Interviewer: The target is a BZIP domain-containing protein from Pseudomonadota: MTAVHLEDKDEILFRQIHPSFIQDGELSSQPFTPTSQAFAPTPKDEGYLSVDRSSMTSAGDSYRLFTSNGHASSAVYGVTVGEFCEQAIACIQAPIQASENQTANPAHALADYNPHKSGQQKNKAKRLKQRAIARGRLHP

The starting binder is: QDRLLTPVEKDELLIALAVREWLYSDDDNDNDPGTLAARRLVRRVKTRPITPSDAIEIIAELDRALERARRARQ

Predicted structure:
Amino acid sequence: MTAVHLEDKDEILFRQIHPSFIQDGELSSQPFTPTSQAFAPTPKDEGYLSVDRSSMTSAGDSYRLFTSNGHASSAVYGVTVGEFCEQAIACIQAPIQASENQTANPAHALADYNPHKSGQQKNKAKRLKQRAIARGRLHP
Amino acid sequence: QDRLLTPVEKDELLIALAVREWLYSDDDNDNDPGTLAARRLVRRVKTRPITPSDAIEIIAELDRALERARRARQ
């Protein structure tokens, strides 16, 4: 029950980018990059952002596992534990057990936005998007 | 004859609601009526059987709630 925090600030955490969170092909200098919404919890997430640990999987394997469960993803981007920490967002281990609707995912973790109000979460998501875009697309 | 949405289809509906809430809610107010409506509808989708007709009505209900909240802020 006690949360196990991720402590390696250099560890990259993989984020699947739903097709709805991709900037369209308008005349931007960075077309088809994530919008900041990809880096904020949605109402269904109850304040947690789902990620996979690079210490336990690769970007490609993270993508294949996610999409093999039927979920849509256009890309994988990365944010380090340290980059979340700079935004006062703790990252915790949250392995997923196998179930009827989902394969096991021992690499799963959660970034916890719950200490922050909605406007703060949105501003933090904008900063984290910038870090992810600077790191570059990790898959494909 | 309405079948029920699968868990993956519910997830897509939930994302559609999230996109609308993100675009049209008041970021500076945790009690924004549009944000509260989104939370209620998300809980409904997560906890109840949903048909495709229900999904259409849920999206429409959120759109109306977001529009009312936006107009009230003007």

Designer: Every structure and change in binding here is predicted, not measured.

Interviewer: Would a variant with D11S and A18G outcompete the starting design?

Designer: No, it is predicted to lose badly, so the start remains the incumbent. In the binder's first helix, serine gives up D11's salt bridge to target K44. Glycine keeps the backbone hydrogen bond to target Q37 but lacks the methyl that rests against target T42. Either loss could matter.

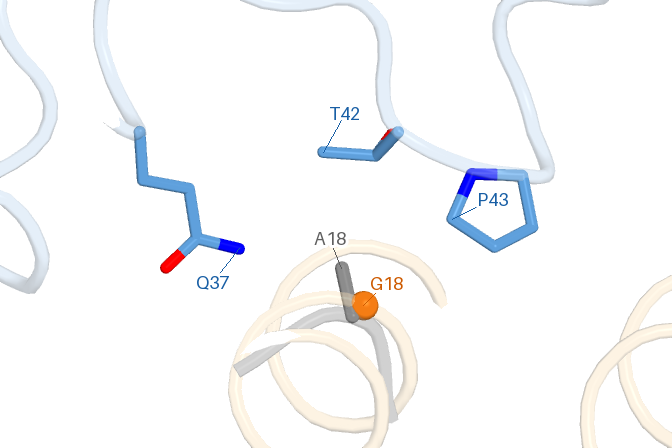
A18G near target Q37, T42 and P43, with the old side chain gray, the new one orange and target residues blue. In every panel, a dashed line is a polar contact in that particular model; the text counts only contacts that most of the models share.

Interviewer: Which way does binding move with D27Q and D30H?

Designer: Downward, in the prediction. In the binder's loop, Q27 still touches target K122 but loses the salt bridge to it and the backbone bond to target G119. H30 drops the hydrogen bond to target S118. This patch seems to suit small acidic residues.

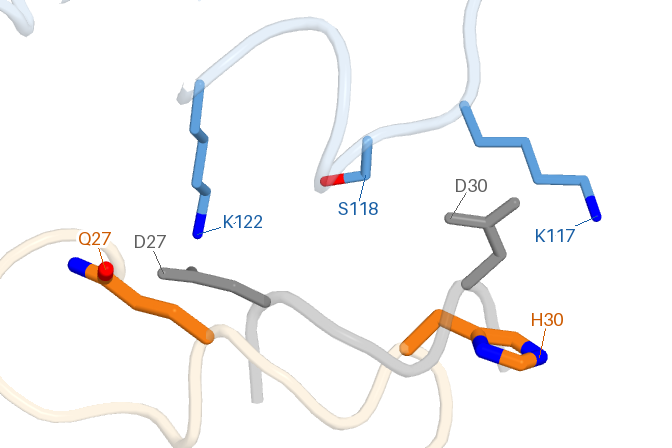
D27Q and D30H near target K117, S118 and K122.

Interviewer: Suppose V8D, D11H, E12T and W22L are present. Is the binder poorer?

Designer: Yes, it is predicted to be far poorer. In the incumbent, V8 meets target G70, D11 pairs with target K44, E12 hydrogen-bonds to target H18, and W22 lies against target S36, Q37, A40 and K122. The variant cannot be placed reliably, so its contacts are unknown.

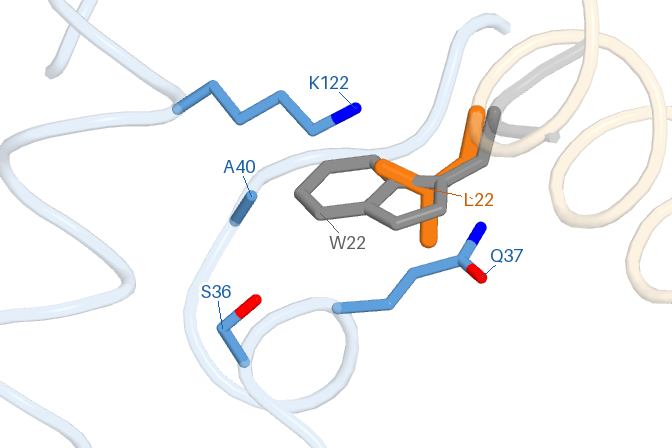
W22L laid onto the incumbent's pose, near target S36, Q37, A40 and K122.

Interviewer: Should I worry about L14E with W22F?

Designer: Yes, binding is predicted to worsen sharply, with no dependable arrangement on the target. Glutamate puts a charge where leucine presses against target K44, and phenylalanine shrinks the binder's broad ring at 22. Lost nonpolar surface is a plausible cause.

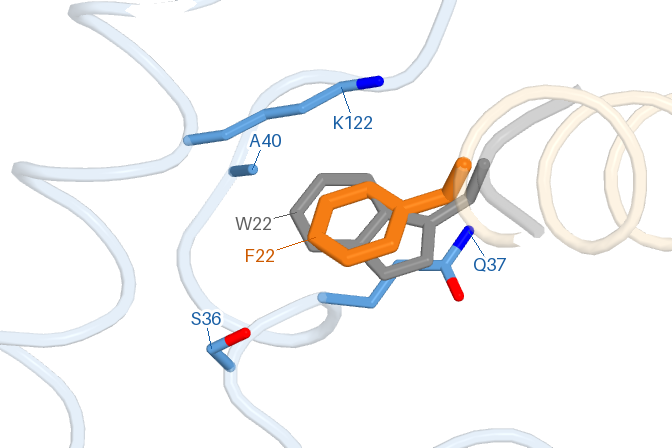
W22F near target S36, Q37, A40 and K122.

Interviewer: Would W22F paired with K46G beat the incumbent?

Designer: No, it is expected to lose. Binder F22 still reaches target Q37 and K122, but not S36 or A40. In the second helix, glycine removes K46's salt bridge to target E46 and its hydrogen bond to the backbone of target K44. Both mutations may contribute.

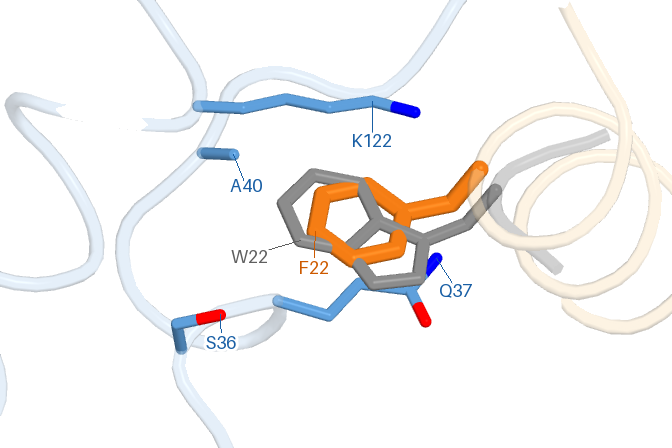
W22F beside target S36, Q37, A40 and K122.

Interviewer: Where do D11F, E12I, L14M and D27R take binding?

Designer: Far downward, by prediction, and the binder's position becomes uncertain. The acids that engage target K44, H18 and K122 all disappear, and arginine might repel that last lysine.

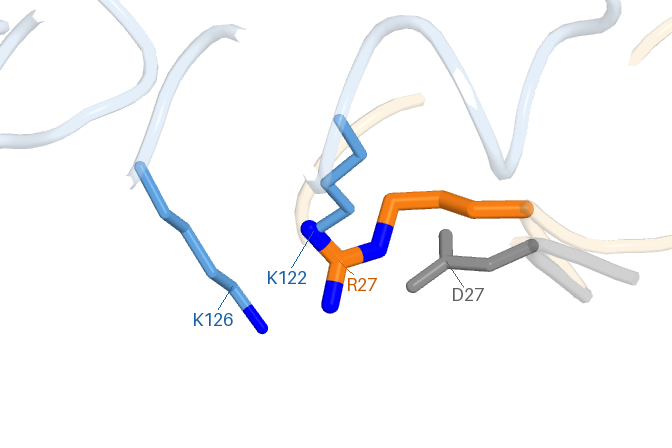
D27R laid onto the incumbent's pose, near target K122 and K126.

Interviewer: Suppose the binder carries A18G and Y24V. Does it suffer?

Designer: No, predicted binding is about the same, so the incumbent stays. G18 keeps its backbone bond to target Q37, binder I15 trades target F21 for K44, and position 24 makes no lasting contact. That suggests D11S is the costly mutation in the first trial.

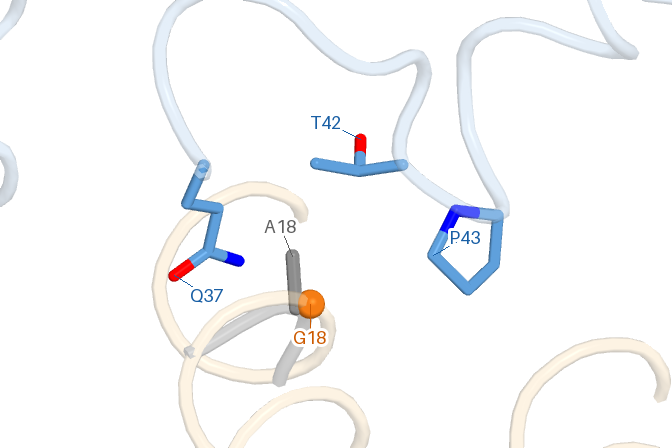
A18G near target Q37, T42 and P43.

Interviewer: Are P7V, D11W, E21K and K46R any cause for concern?

Designer: Yes, modelled binding falls steeply, and no trustworthy placement emerges. Binder P7 and E21 have little contact to lose. Tryptophan cannot replace D11's salt bridge, though, and the binder grows more positive around target K44, which may be unfavorable. Arginine keeps position 46's charge but changes its shape.

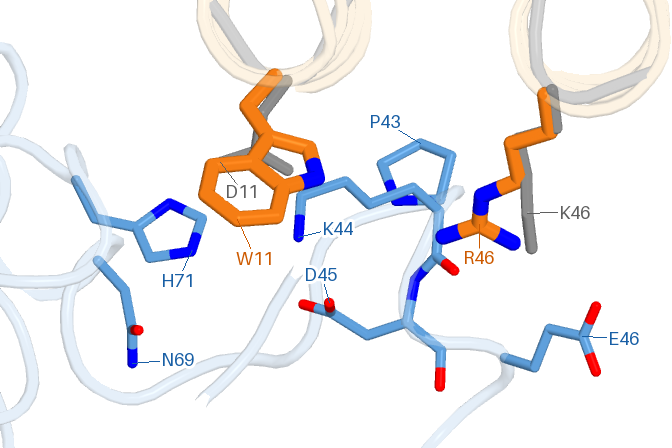
K46R and D11W laid onto the incumbent's pose, near target P43, K44, D45, E46, N69 and H71.

Interviewer: Would P7E, I15T, V19A and R48E together outcompete the incumbent?

Designer: No, the variant is predicted to lose heavily, without a clear docking position. Binder P7 and R48 lack stable target contacts, but I15 and V19 cover target F21, and I15 also meets target H18. Smaller or more polar side chains probably cover those rings poorly.

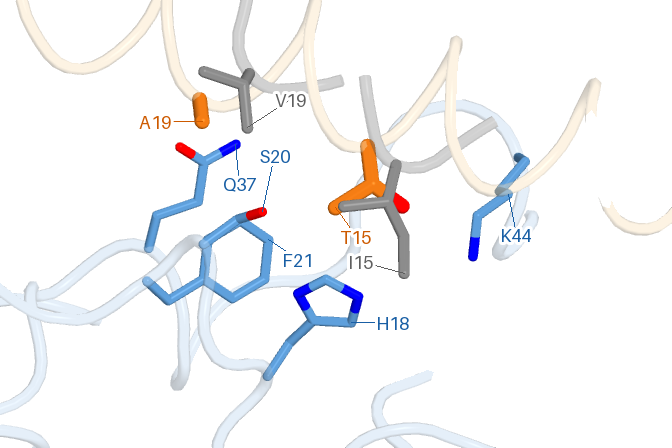
I15T and V19A near target H18, S20, F21, Q37 and K44.

Interviewer: Which direction does binding go with V8Q, E12Y, V19A and D30H?

Designer: Sharply downward, the prediction says. These mutations replace the binder's partners for target G70, H18, F21 and S118, respectively. The modelled complex is too uncertain to show which matters most.

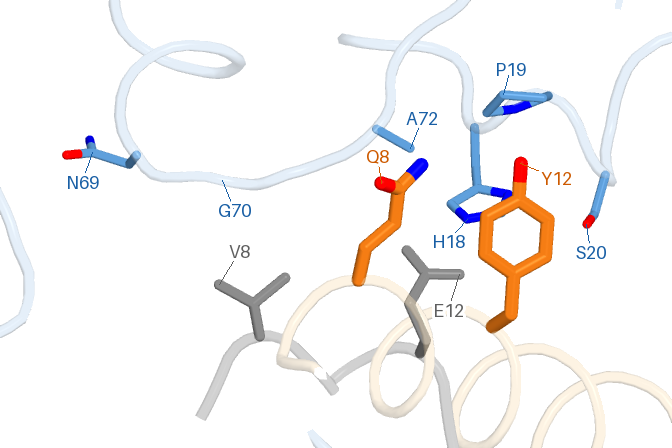
E12Y and V8Q near target H18, P19, S20, N69, G70 and A72.

Interviewer: With L14M and L23H, would this be a poorer binder?

Designer: No, it is predicted to be better, and becomes the incumbent. Flexible methionine lies against target K44, as leucine does, while position 23 stays out of steady contact. The binder's loop rearranges: D27 releases target G119 and K122, D28 takes up G119, and S25 makes a backbone hydrogen bond to K122. Neither mutation can be credited alone.

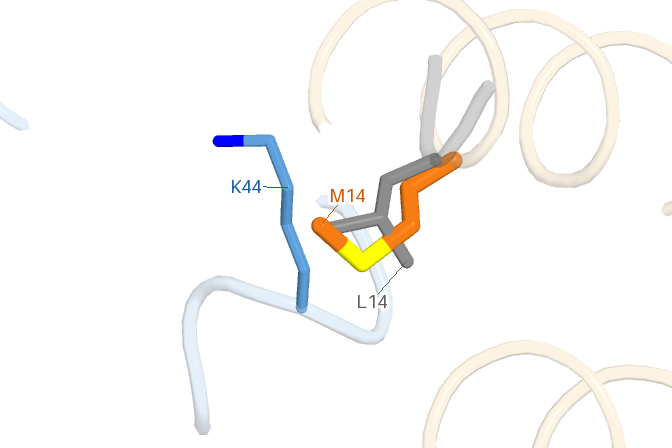
L14M beside target K44.

Interviewer: Should I be uneasy about adding E12F and D30L?

Designer: Yes, binding is expected to be much worse. Binder F12 touches target H18 and A72 but loses glutamate's hydrogen bond to the histidine. Leucine cannot bond to target S118, and binder R39 and K46 also lose hydrogen bonds. Nonpolar contact seems a poor substitute here.

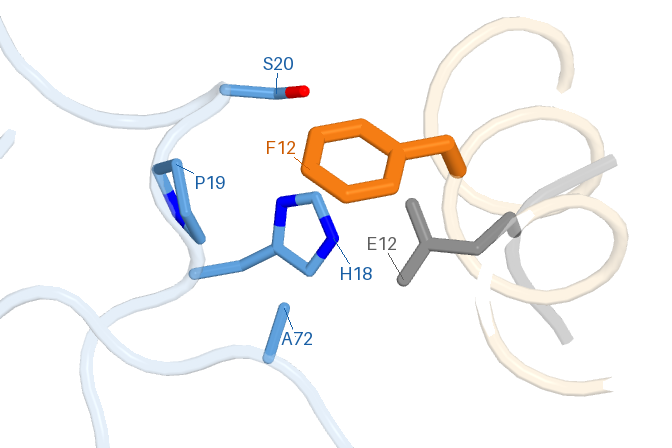
E12F near target H18, P19, S20 and A72.

Interviewer: Would E12N with A18V win against the incumbent?

Designer: No, it is predicted to trail far behind, with no settled placement. Asparagine is shorter than glutamate and may not reach target H18, while branched valine may crowd the close approach to target Q37 and T42.

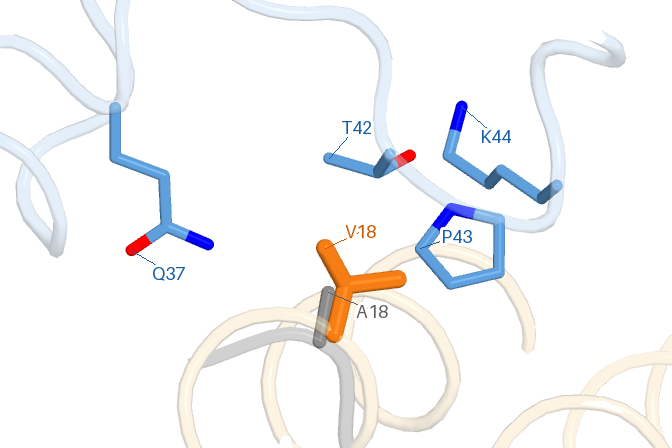
A18V laid onto the incumbent's pose, near target Q37, T42, P43 and K44.

Interviewer: How does binding shift with S25A and T35K?

Designer: Upward, in the prediction, and both carry forward. Loop position 25 loses its backbone bond to target K122, and K35, in the second helix, only grazes target S118. Binder D28 and R39 let go, while D27 regains its backbone bond to target G119 and its salt bridge to K122. That restored pairing may explain the gain.

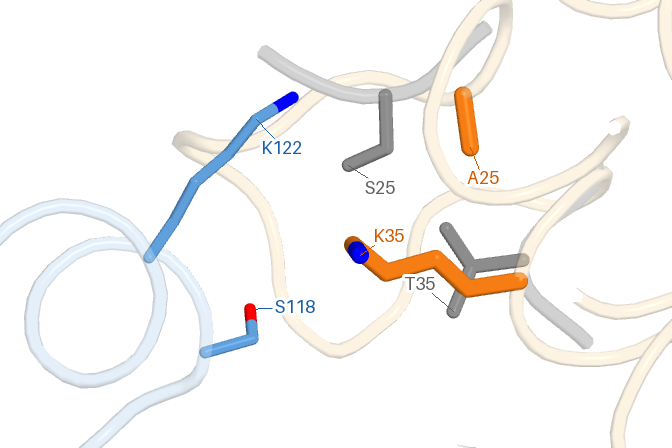
S25A and T35K near target S118 and K122.

Interviewer: Suppose P7D, A18G, I50V and I56A are added. Is binding poorer?

Designer: No, it is computed to be better, making this the incumbent. Binder D7 brushes target N101, and G18 keeps its bond to target Q37 while losing T42. Binder I15 gains target K44 as V19 leaves target F21. Positions 50 and 56, in a loop and the third helix, have no steady target partner. These contacts don't clearly explain the improvement.

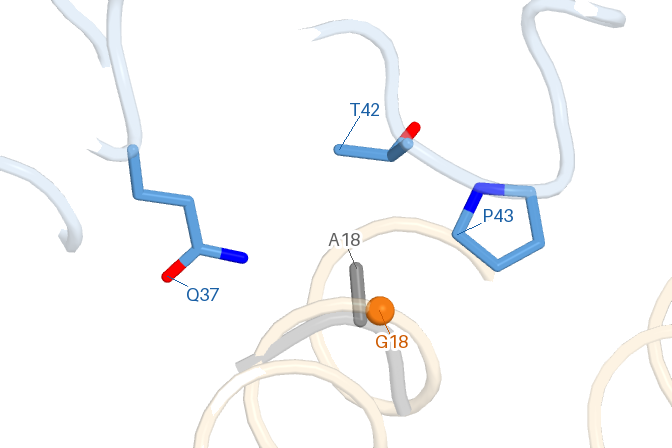
A18G beside target Q37, T42 and P43.

Interviewer: Need I worry about G34V and E61R?

Designer: Yes, predicted binding worsens. These sites in the second and third helices hold no target contact before or after. Binder D27 stops packing against target K122 while V19 regains target F21, so the effect may be indirect.

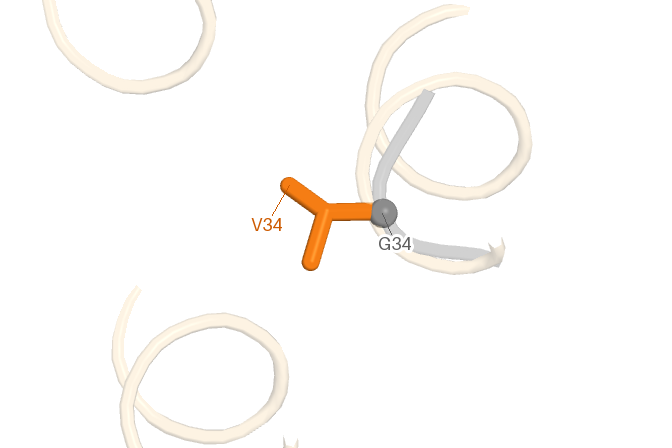
G34V, with no target residue close enough to draw.

Interviewer: Would a variant with L17I, L41A, R48E and P52I outcompete the incumbent?

Designer: No, it is expected to lose. None of these binder positions steadily touches the target in either version, so the contacts offer no explanation.

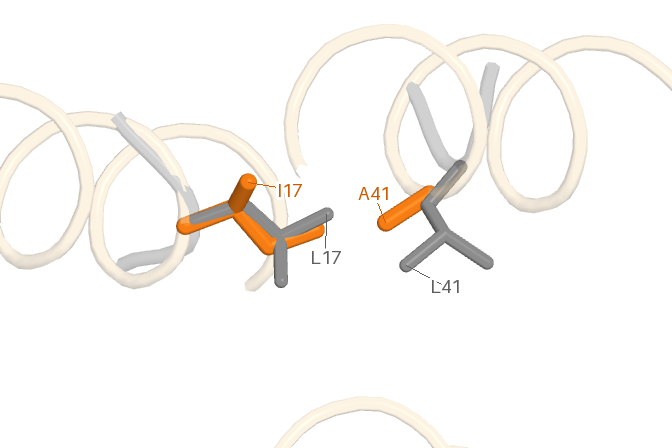
L17I and L41A, with no target residue close enough to draw.

Interviewer: Which way do E21D and V42A move binding?

Designer: Far downward, by prediction, leaving the placement unresolved. Binder E21 only skims target P43, but V42, in the second helix, sits against target P43 and K44. Alanine may be too small to fill that space, though E21D could contribute.

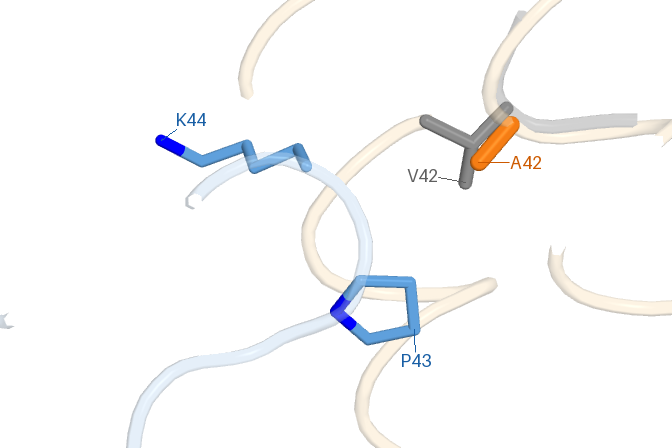
V42A laid onto the incumbent's pose, near target P43 and K44.

Interviewer: Which design comes out best?

Designer: The one carrying P7D, L14M, A18G, L23H, S25A, T35K, I50V and I56A. It is predicted to bind far better than the start, with a confidently modelled interface: QDRLLTDVEKDELMIALGVREWHYADDDNDNDPGKLAARRLVRRVKTRPVTPSDAAEIIAELDRALERARRARQ

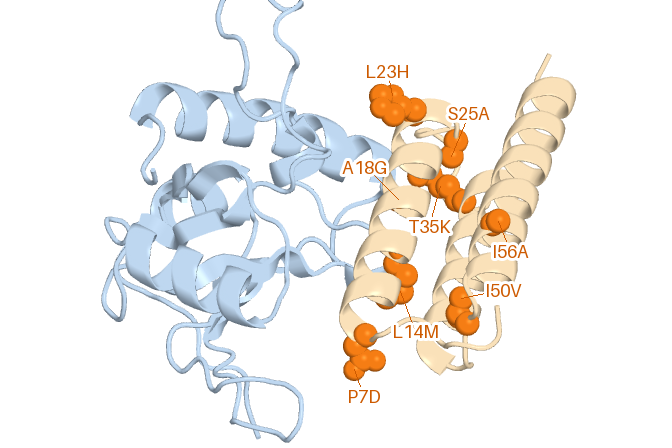
The final complex, with the target pale blue, the binder pale orange and side chains that differ from the start as orange spheres.

Interviewer: What does this target want from a binder?

Designer: The predictions favor nonpolar side chains at binder 14, 15 and 42 around target K44, valine at 8 against target G70, and broad tryptophan at 22. Position 18 appears to need glycine or alanine beside target Q37. The favored polar partners are binder E12 for target H18, binder D27 for target G119 and K122, binder D30 for target S118, and binder K46 for target E46. Binder D11 also looks worth keeping, although its salt bridge is not among the final contacts.

The predictions disfavor replacing those acids, shrinking the nonpolar contacts or adding bulk at 18. Because every trial combines mutations, each of these preferences remains an inference.